A tryptophan, the only one in the chain, sits in a loop beside the helices that form the binding site on this acyl carrier protein from Pseudomonadota. The binder is a nanobody, numbered sequentially rather than by an antibody scheme. All structures and effects on binding here are computed, not measured.

Target: MSESDRLVPKLVSLLEDFTQDWDRDSEAPMTRDTKLLADLGFESIDIIQLLVAIEQDITHKKVPFDQLLMSKGRYVDDLSIGQIADFLAQHTA

Starting nanobody: QVQLQESGGGVVGPGGSLRLACAFSGRIDDSWIFAWFRQTPGEERDFVAAIAPSSDYASYGDFVEGRFTITRDNAKNTVNLQMNFLKPEDTADYYCAAAETGRRGSRFRYWGQGTQVTVSS

Computed backbone of the complex, before any changes:
């Protein structure tokens, strides 16, 4: 099992806590393919809060998230849980 | 009691620059996320920029197109928005906002009174 695959459950747990008071369909399970904006209703500003929470609760260290937010010189339109897990696996020891 | 106060707004010609500042009544440190929003009359507030506690990354609204830079200076206790290449479309009231870090589902709870930016055509 890859480090990315081990991170997905941690991200799901964090995101369930993160969104528990939001008006969303909590019956749909979160997966690697779940998108922050399209599926969970994140606004652009919520992404910053999530990234801070990841550093505090999961990595316990600074992560260069500017590289995650930009791809090929452009800001990404959305992020999936899998994209975040893959990125964290590359930048954690 | 948390208070935010914006300053630095004014009137500028197209292509001009302004630097907005946000005074925070508490201590600016790693427990806070700060943002700028803007609003024209009769419209919803638009997200302009937010900055993480580490100051290593920020998020910007799409309309910013690399023209604005949000910064925080923990030692000087200010959050700033440098606005360059201003367009008439940037005319709005600009608001500083704050949220505590790491809060589950927390959105910005604390808001300033705003500072007007007018870009005359």
């Amino acid at each position: 099992m890859s480090e990315s695959d081990r991170l997905v459950p941690k991200l799901v747990s964090l995101l369930e806590d993160f969104t528990q008071d939001w008006d969303r369909d909590s019956e749909a399970p979160m997966t690697r393919d779940t998108k922050l904006l399209a599926d969970l209703g994140f606004e652009s500003i919520d992404i910053i809060q999530l990234l801070v929470a990841i550093e505090q609760d999961i990595t316990h260290k600074k992560v260069p998230f500017d590289q995650l937010l930009m791809s090929k010189g452009r800001y990404v339109d959305d992020l999936s849980i899998g994209q975040i897990a893959d990125f964290l696996a590359q930048h954690t020891a | 009691q948390v208070q935010l106060q914006e300053s630095g707004g004014g009137v500028v010609g197209p292509g001009g620059s302004l630097r907005l500042a946000c005074a925070f009544s508490g201590r600016i440190d790693d427990s806070w996320i700060f943002a700028w929003f803007r609003q024209t009359p009769g419209e919803e507030r638009d997200f302009v920029a937010a900055i993480a506690p580490s100051s290593d990354y920020a998020s910007y609204g799409d309309f910013v197109e690399g023209r604005f830079t949000i910064t925080r200076d923990n030692a000087k206790n200010t959050v700033n928005l440098q606005m360059n290449f201003l367009k008439p479309e940037d005319t709005a009231d600009y608001y500083c906002a704050a949220a505590e870090t790491g809060r589950r589902g927390s959105r910005f709870r604390y808001w300033g009174q705003g500072t007007q930016v007018t870009v005359s055509s």

Each trial is compared with the reference, the best design so far, which begins as the starting nanobody.

## Trial 1

What do A52G and Y57S do in CDR2?

Prediction: The variant ranks worse and is dropped. Binder Y57 lies against target I48, L51 and F65, while A52 grazes I48 and V52. Shrinking both plausibly uncovers this hydrophobic patch, but the variant's placement is too uncertain to tell.

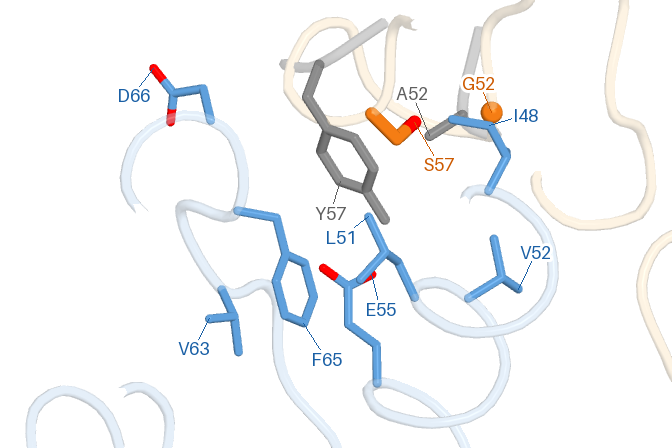
A52G and Y57S near target I48, L51, V52 and F65, with old side chains gray, new ones orange and target residues blue. The close-ups each come from a single predicted structure, whose polar contacts are dashed; a bond that most other predictions lack is treated as absent in the text.

## Trial 2

How does S54G in CDR2 fare?

Prediction: The ranking hardly moves, and the reference stays. Serine and glycine both just brush target K62, so the hydroxyl seems dispensable. New contacts elsewhere, including a salt bridge from binder R103 to target D17, bring no net gain.

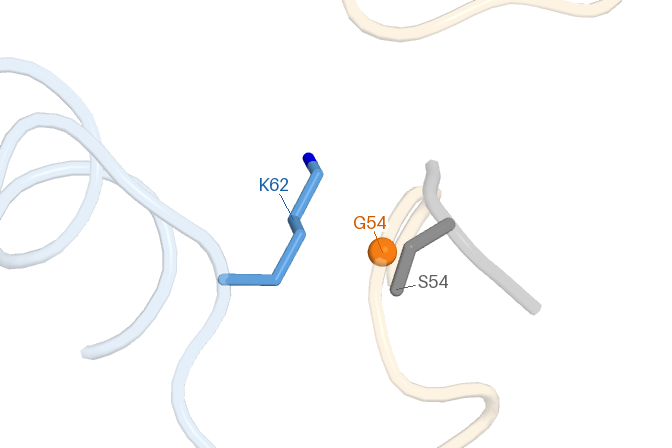
S54G beside target K62.

## Trial 3

What follows from R104Y in CDR3?

Prediction: Predicted binding is about level, so R104 stays. The arginine rests against target D17 and F18. Tyrosine keeps both, adds L14 and A53, and hydrogen-bonds to D57, yet the wider footprint earns nothing.

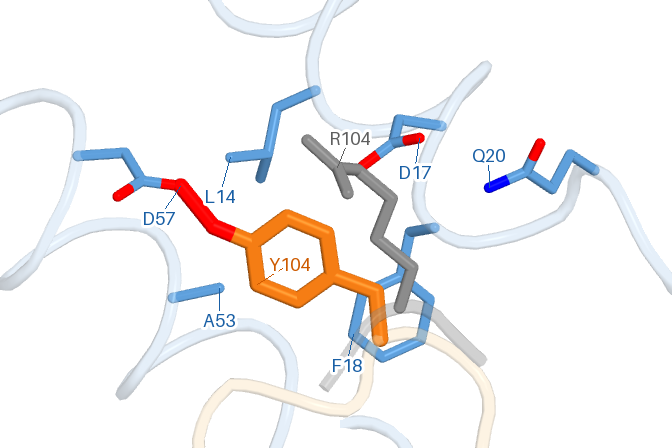
R104Y among target L14, D17, F18, A53 and D57.

## Trial 4

What about Y57K in CDR2 with G105T in CDR3?

Prediction: This is a poorer predicted binder and is set aside. Binder G105 only skims target F18 and W22, whereas Y57 covers I48, L51 and F65, a patch likely to suit a ring more than a charged lysine. No reliable pose emerges to test that inference.

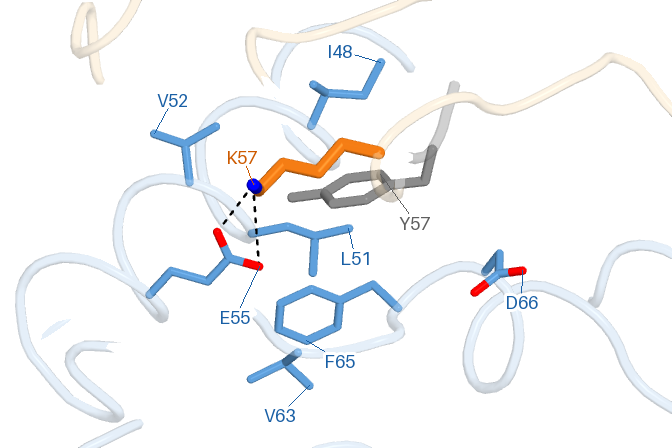
Y57K near target I48, L51 and F65.

## Trial 5

How does G105L in CDR3 compare?

Prediction: It ranks about the same and is not kept. Glycine lightly touches target F18 and W22. Leucine might be expected to suit these aromatic neighbours, but it forms no lasting contact.

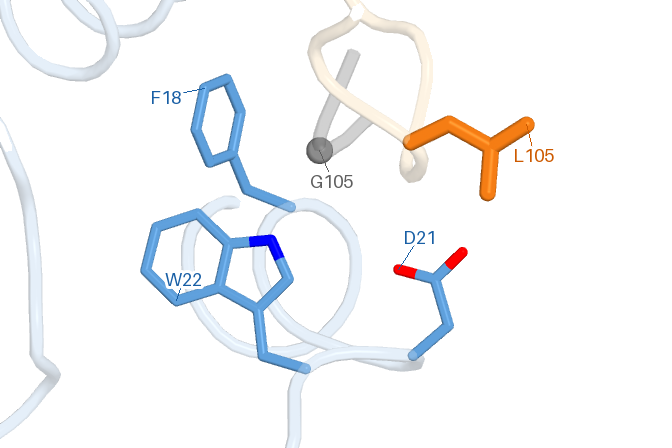
G105L near target F18, D21 and W22.

## Trial 6

What happens when Y57K is paired with R107I in CDR3?

Prediction: The pair is predicted to diminish binding and is discarded. It removes both the binder's ring over target I48, L51 and F65 and its salt bridge from R107 to target D46. Either loss could matter, and the new arrangement cannot be modelled with confidence.

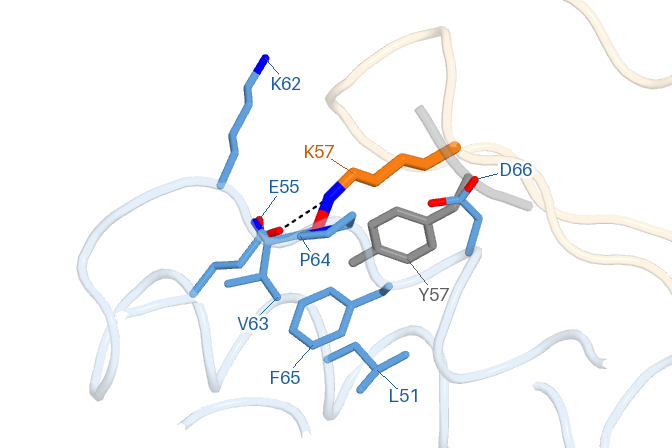
Y57K near target L51, E55 and F65.

## Trial 7

What do S54D and S55G do in CDR2?

Prediction: The modelled interface improves, and this becomes the reference. Where serine grazed target K62, binder D54 forms a salt bridge with it. Position 55 has no stable contact either way, but binder Y57 gains a hydrogen bond to target E55. Charge pairing or a loop made more pliable by glycine could be responsible.

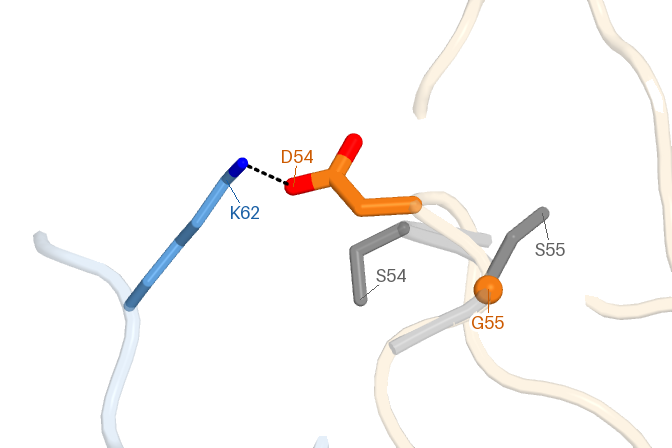
S54D and S55G beside target K62.

## Trial 8

What is the effect of G102N in CDR3?

Prediction: Little changes in the ranking, and G102 remains. Glycine's faint contact with target Q56 disappears, and the asparagine amide finds no steady partner.

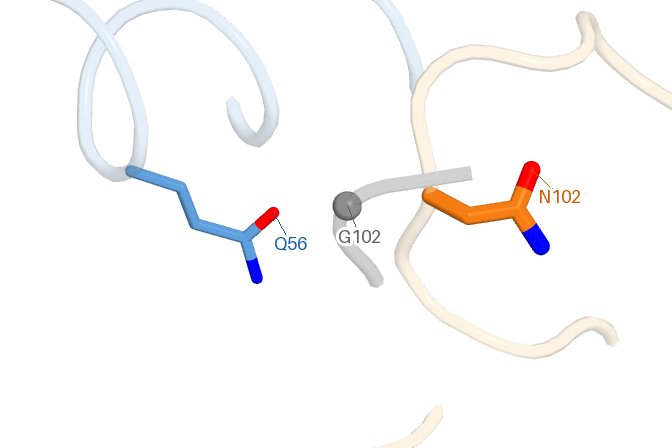
G102N near target Q56.

## Trial 9

How does S59T in CDR2 fare?

Prediction: It is predicted to boost binding and joins the reference. Serine only brushes target S44 and I48. Threonine hydrogen-bonds to the S44 backbone and nestles against I47, I48 and L69, so its extra methyl probably fills hydrophobic space while positioning the hydroxyl. Binder Y60 also gains a backbone hydrogen bond to S44, though binder F37 leaves target I45.

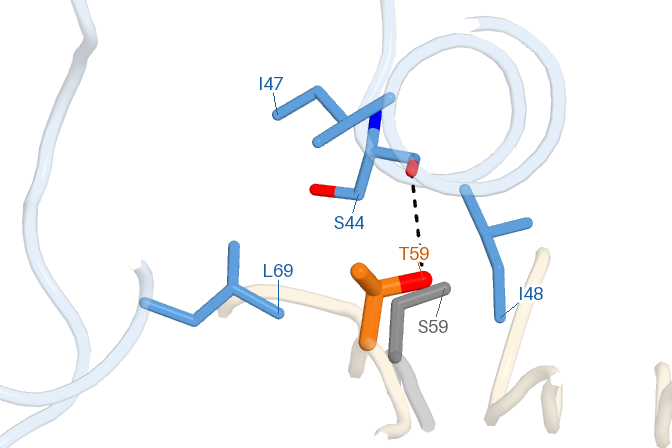
S59T among target S44, I47, I48 and L69.

## Trial 10

What follows from A99K and G105R in CDR3?

Prediction: The variant ranks better, and both changes carry forward. Binder K99 hydrogen-bonds to target Q49, which alanine scarcely reached. R105 trades glycine's light touch on target F18 for contact with W22, a salt bridge to D46 and a hydrogen bond to the G41 backbone. Binder G102 gains a backbone hydrogen bond to Q49, while Y60 loses its own to target S44.

Long, basic side chains seem to suit this polar, acidic area, though the credit cannot be divided between them.

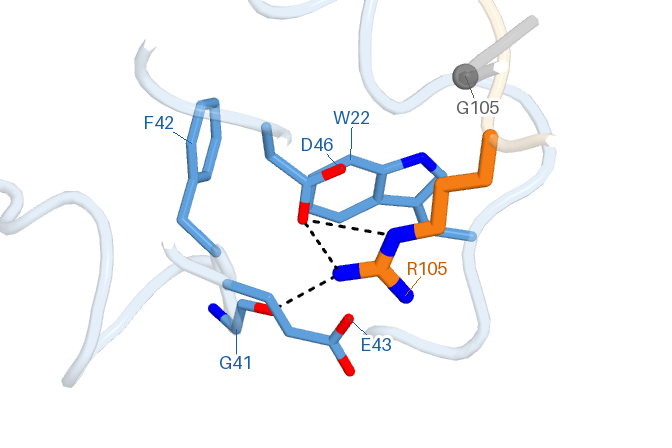
G105R near target W22, G41 and D46, with the old binder laid onto the new pose.

## Trial 11

What about T101N with R104Y in CDR3?

Prediction: The modelled interface deteriorates, and the reference stands. Binder N101 touches target V52 more lightly than threonine does. R104, which now contacts target Q20 and bonds through its backbone to Q49, gives way to a tyrosine against D17 and F18. Binder G102 also loses its bond to Q49, so a shifted loop may be the cost.

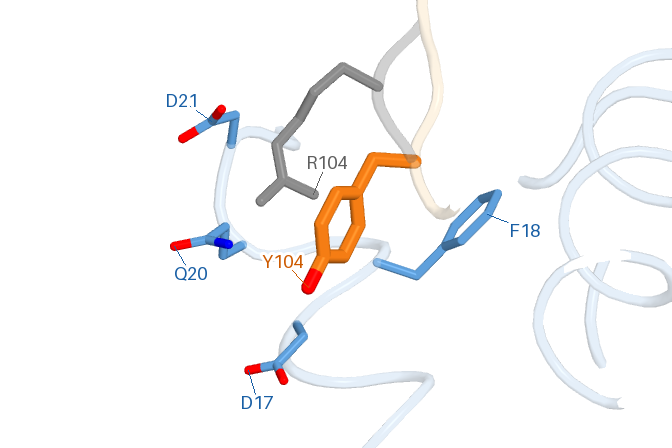
R104Y near target D17, F18, Q20 and D21.

## Trial 12

How does R104Y alone compare with this reference?

Prediction: It is predicted to bind worse and is dropped. Tyrosine exchanges target Q20 for L14, F18 and A53, and the backbone hydrogen bonds from binder positions 102 and 104 to target Q49 vanish. The same change is neutral in trial 3, suggesting that its cost depends on how the loop now sits.

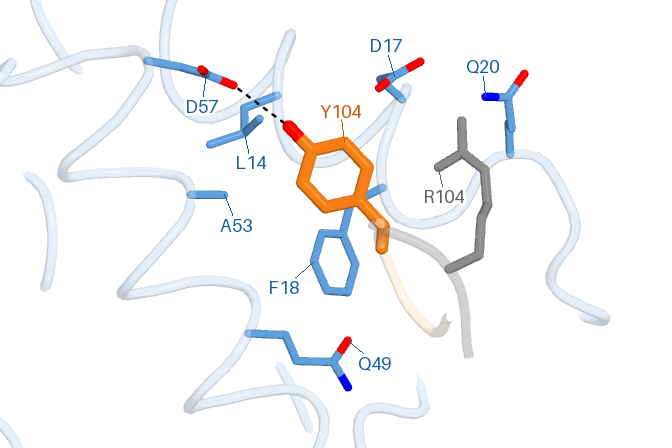
R104Y among target L14, F18, Q20, Q49 and A53.

## Trial 13

What do Y57F in CDR2 and R103F in CDR3 do?

Prediction: The variant ranks far worse and is not kept. Binder F57 still covers target I48, L51 and F65, but loses L69 and tyrosine's hydrogen bond to the V52 backbone. F103 retains only target A53, giving up arginine's contact with F18, hydrogen bond to Q56 and salt bridge to D57. Losing these polar anchors probably hurts, though neither change is tested alone.

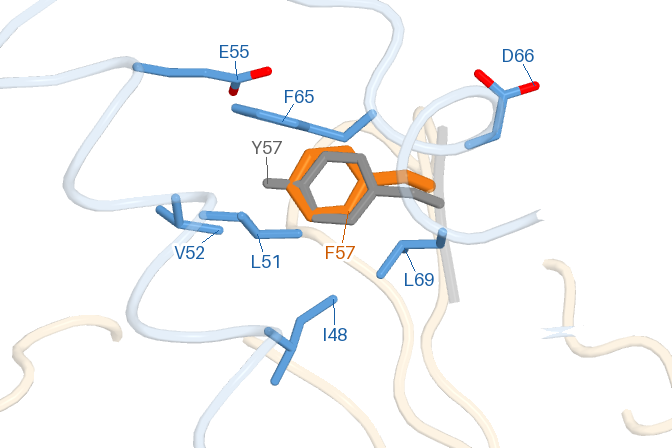
Y57F among target I48, L51, V52, F65 and L69.

## Trial 14

What happens with G102S and R105K in CDR3?

Prediction: The result is a poorer predicted binder, leaving the reference in place. Binder S102 merely skims target F18 and Q49, without glycine's backbone hydrogen bond to Q49. K105 keeps target W22 and the D46 salt bridge but misses the G41 backbone. Glycine's freedom, arginine's broader hydrogen bonding, or both may matter.

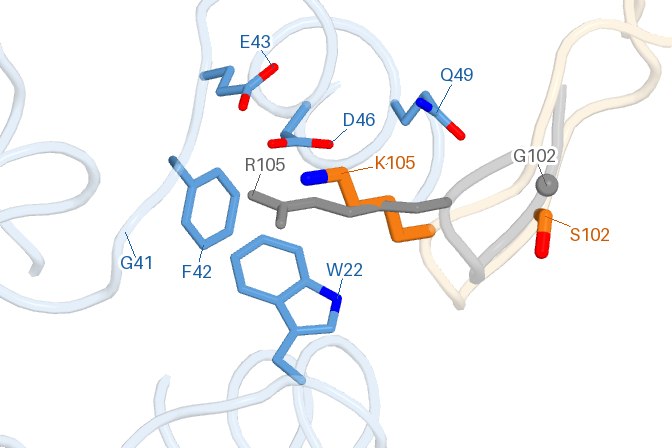
R105K and G102S near target W22, G41, D46 and Q49.

## Trial 15

How do I51P and A58L in CDR2 fare?

Prediction: They are predicted to diminish binding sharply and are discarded. Both original residues lightly touch target I48, and A58 also brushes L69 and Y75. Proline could distort the strand and leucine could crowd its neighbours, but without a dependable pose the contacts offer no explanation.

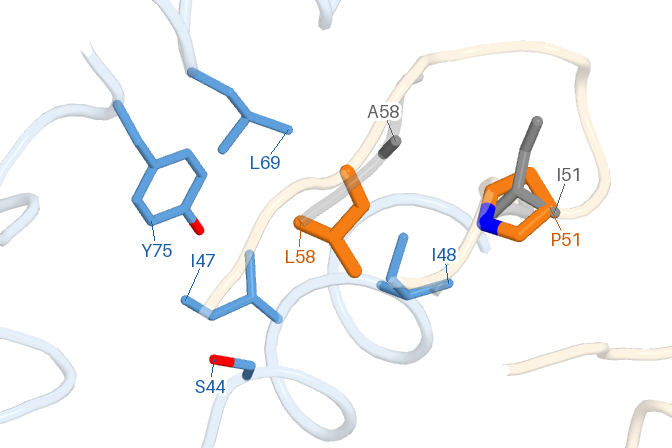
A58L and I51P near target I48, L69 and Y75, with the variant laid onto the earlier design's pose.

## Trial 16

What follows from T59E in CDR2 with F108Y in CDR3?

Prediction: The pair ranks worse, and the reference holds. Binder position 108 meets target I45 with either ring. E59 stays against target I47 and I48 but loses threonine's hydrogen bond to the S44 backbone. A carboxylate beside isoleucines is the likelier problem, although the added tyrosine hydroxyl cannot be excluded.

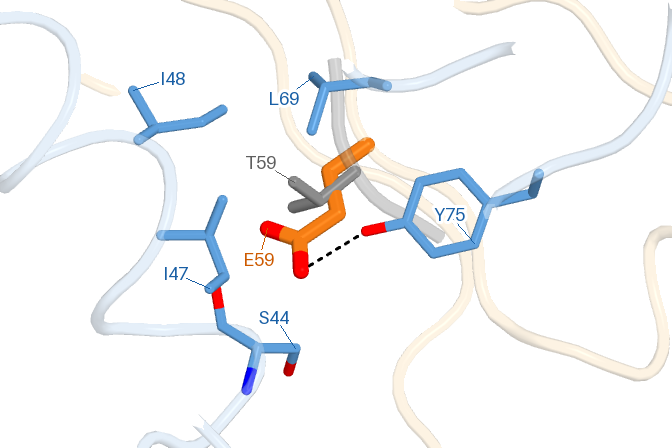
T59E among target S44, I47 and I48.

## Trial 17

What do D54G in CDR2 and T101N in CDR3 do?

Prediction: The variant is predicted to bind better and becomes the reference. Binder G54 gives up the salt bridge to target K62, while N101 touches target V52 as threonine does. These contacts do not explain the gain, but they suggest that an acid at position 54 is unnecessary.

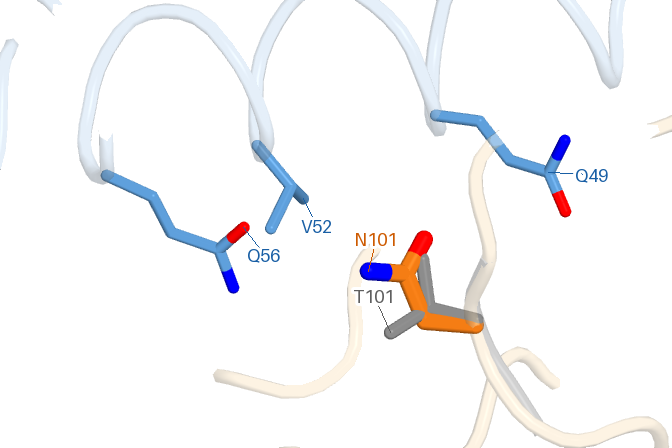
T101N near target Q49, V52 and Q56.

## What the predictions favor

The best design comes from trial 17 and carries S54G, S55G, S59T, A99K, T101N and G105R. It ranks far better than the start, with a confidently modelled interface.

Final nanobody: QVQLQESGGGVVGPGGSLRLACAFSGRIDDSWIFAWFRQTPGEERDFVAAIAPGGDYATYGDFVEGRFTITRDNAKNTVNLQMNFLKPEDTADYYCAAKENGRRRSRFRYWGQGTQVTVSS

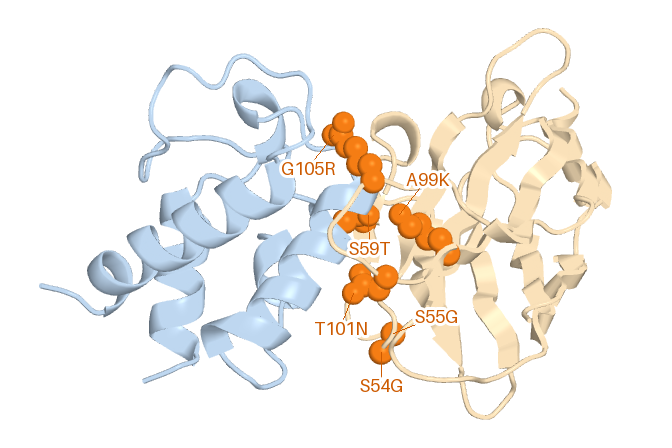
The final complex, with the target pale blue, the binder pale orange and side chains that differ from the start as orange spheres.

The predictions favor covering the target's hydrophobic helical surface with side chains that can also hydrogen-bond. Binder Y57 spans target I48, L51, F65 and L69 while bonding to E55 and the V52 backbone. A small, branched threonine at binder position 59 fits target I47 and I48 and bonds to the S44 backbone, the one gain traced to a single change. Binder F47 and F108 cover target I45, and I33 meets I48.

Around this core, the models favor binder arginines facing target acids: R103 with D57, R104 with D17 and D21, and R105 with D46 beside W22. Target Q49 takes hydrogen bonds from binder K99 and the G102 backbone. Binder D56 pairs with target K62, so position 54 can apparently remain small.

The predictions argue against aromatic replacements for those arginines in the final loop, replacing Y57, an acid at position 59, and proline at 51 with leucine at 58. Most of these cautions come from paired changes, so the share of each residue remains uncertain.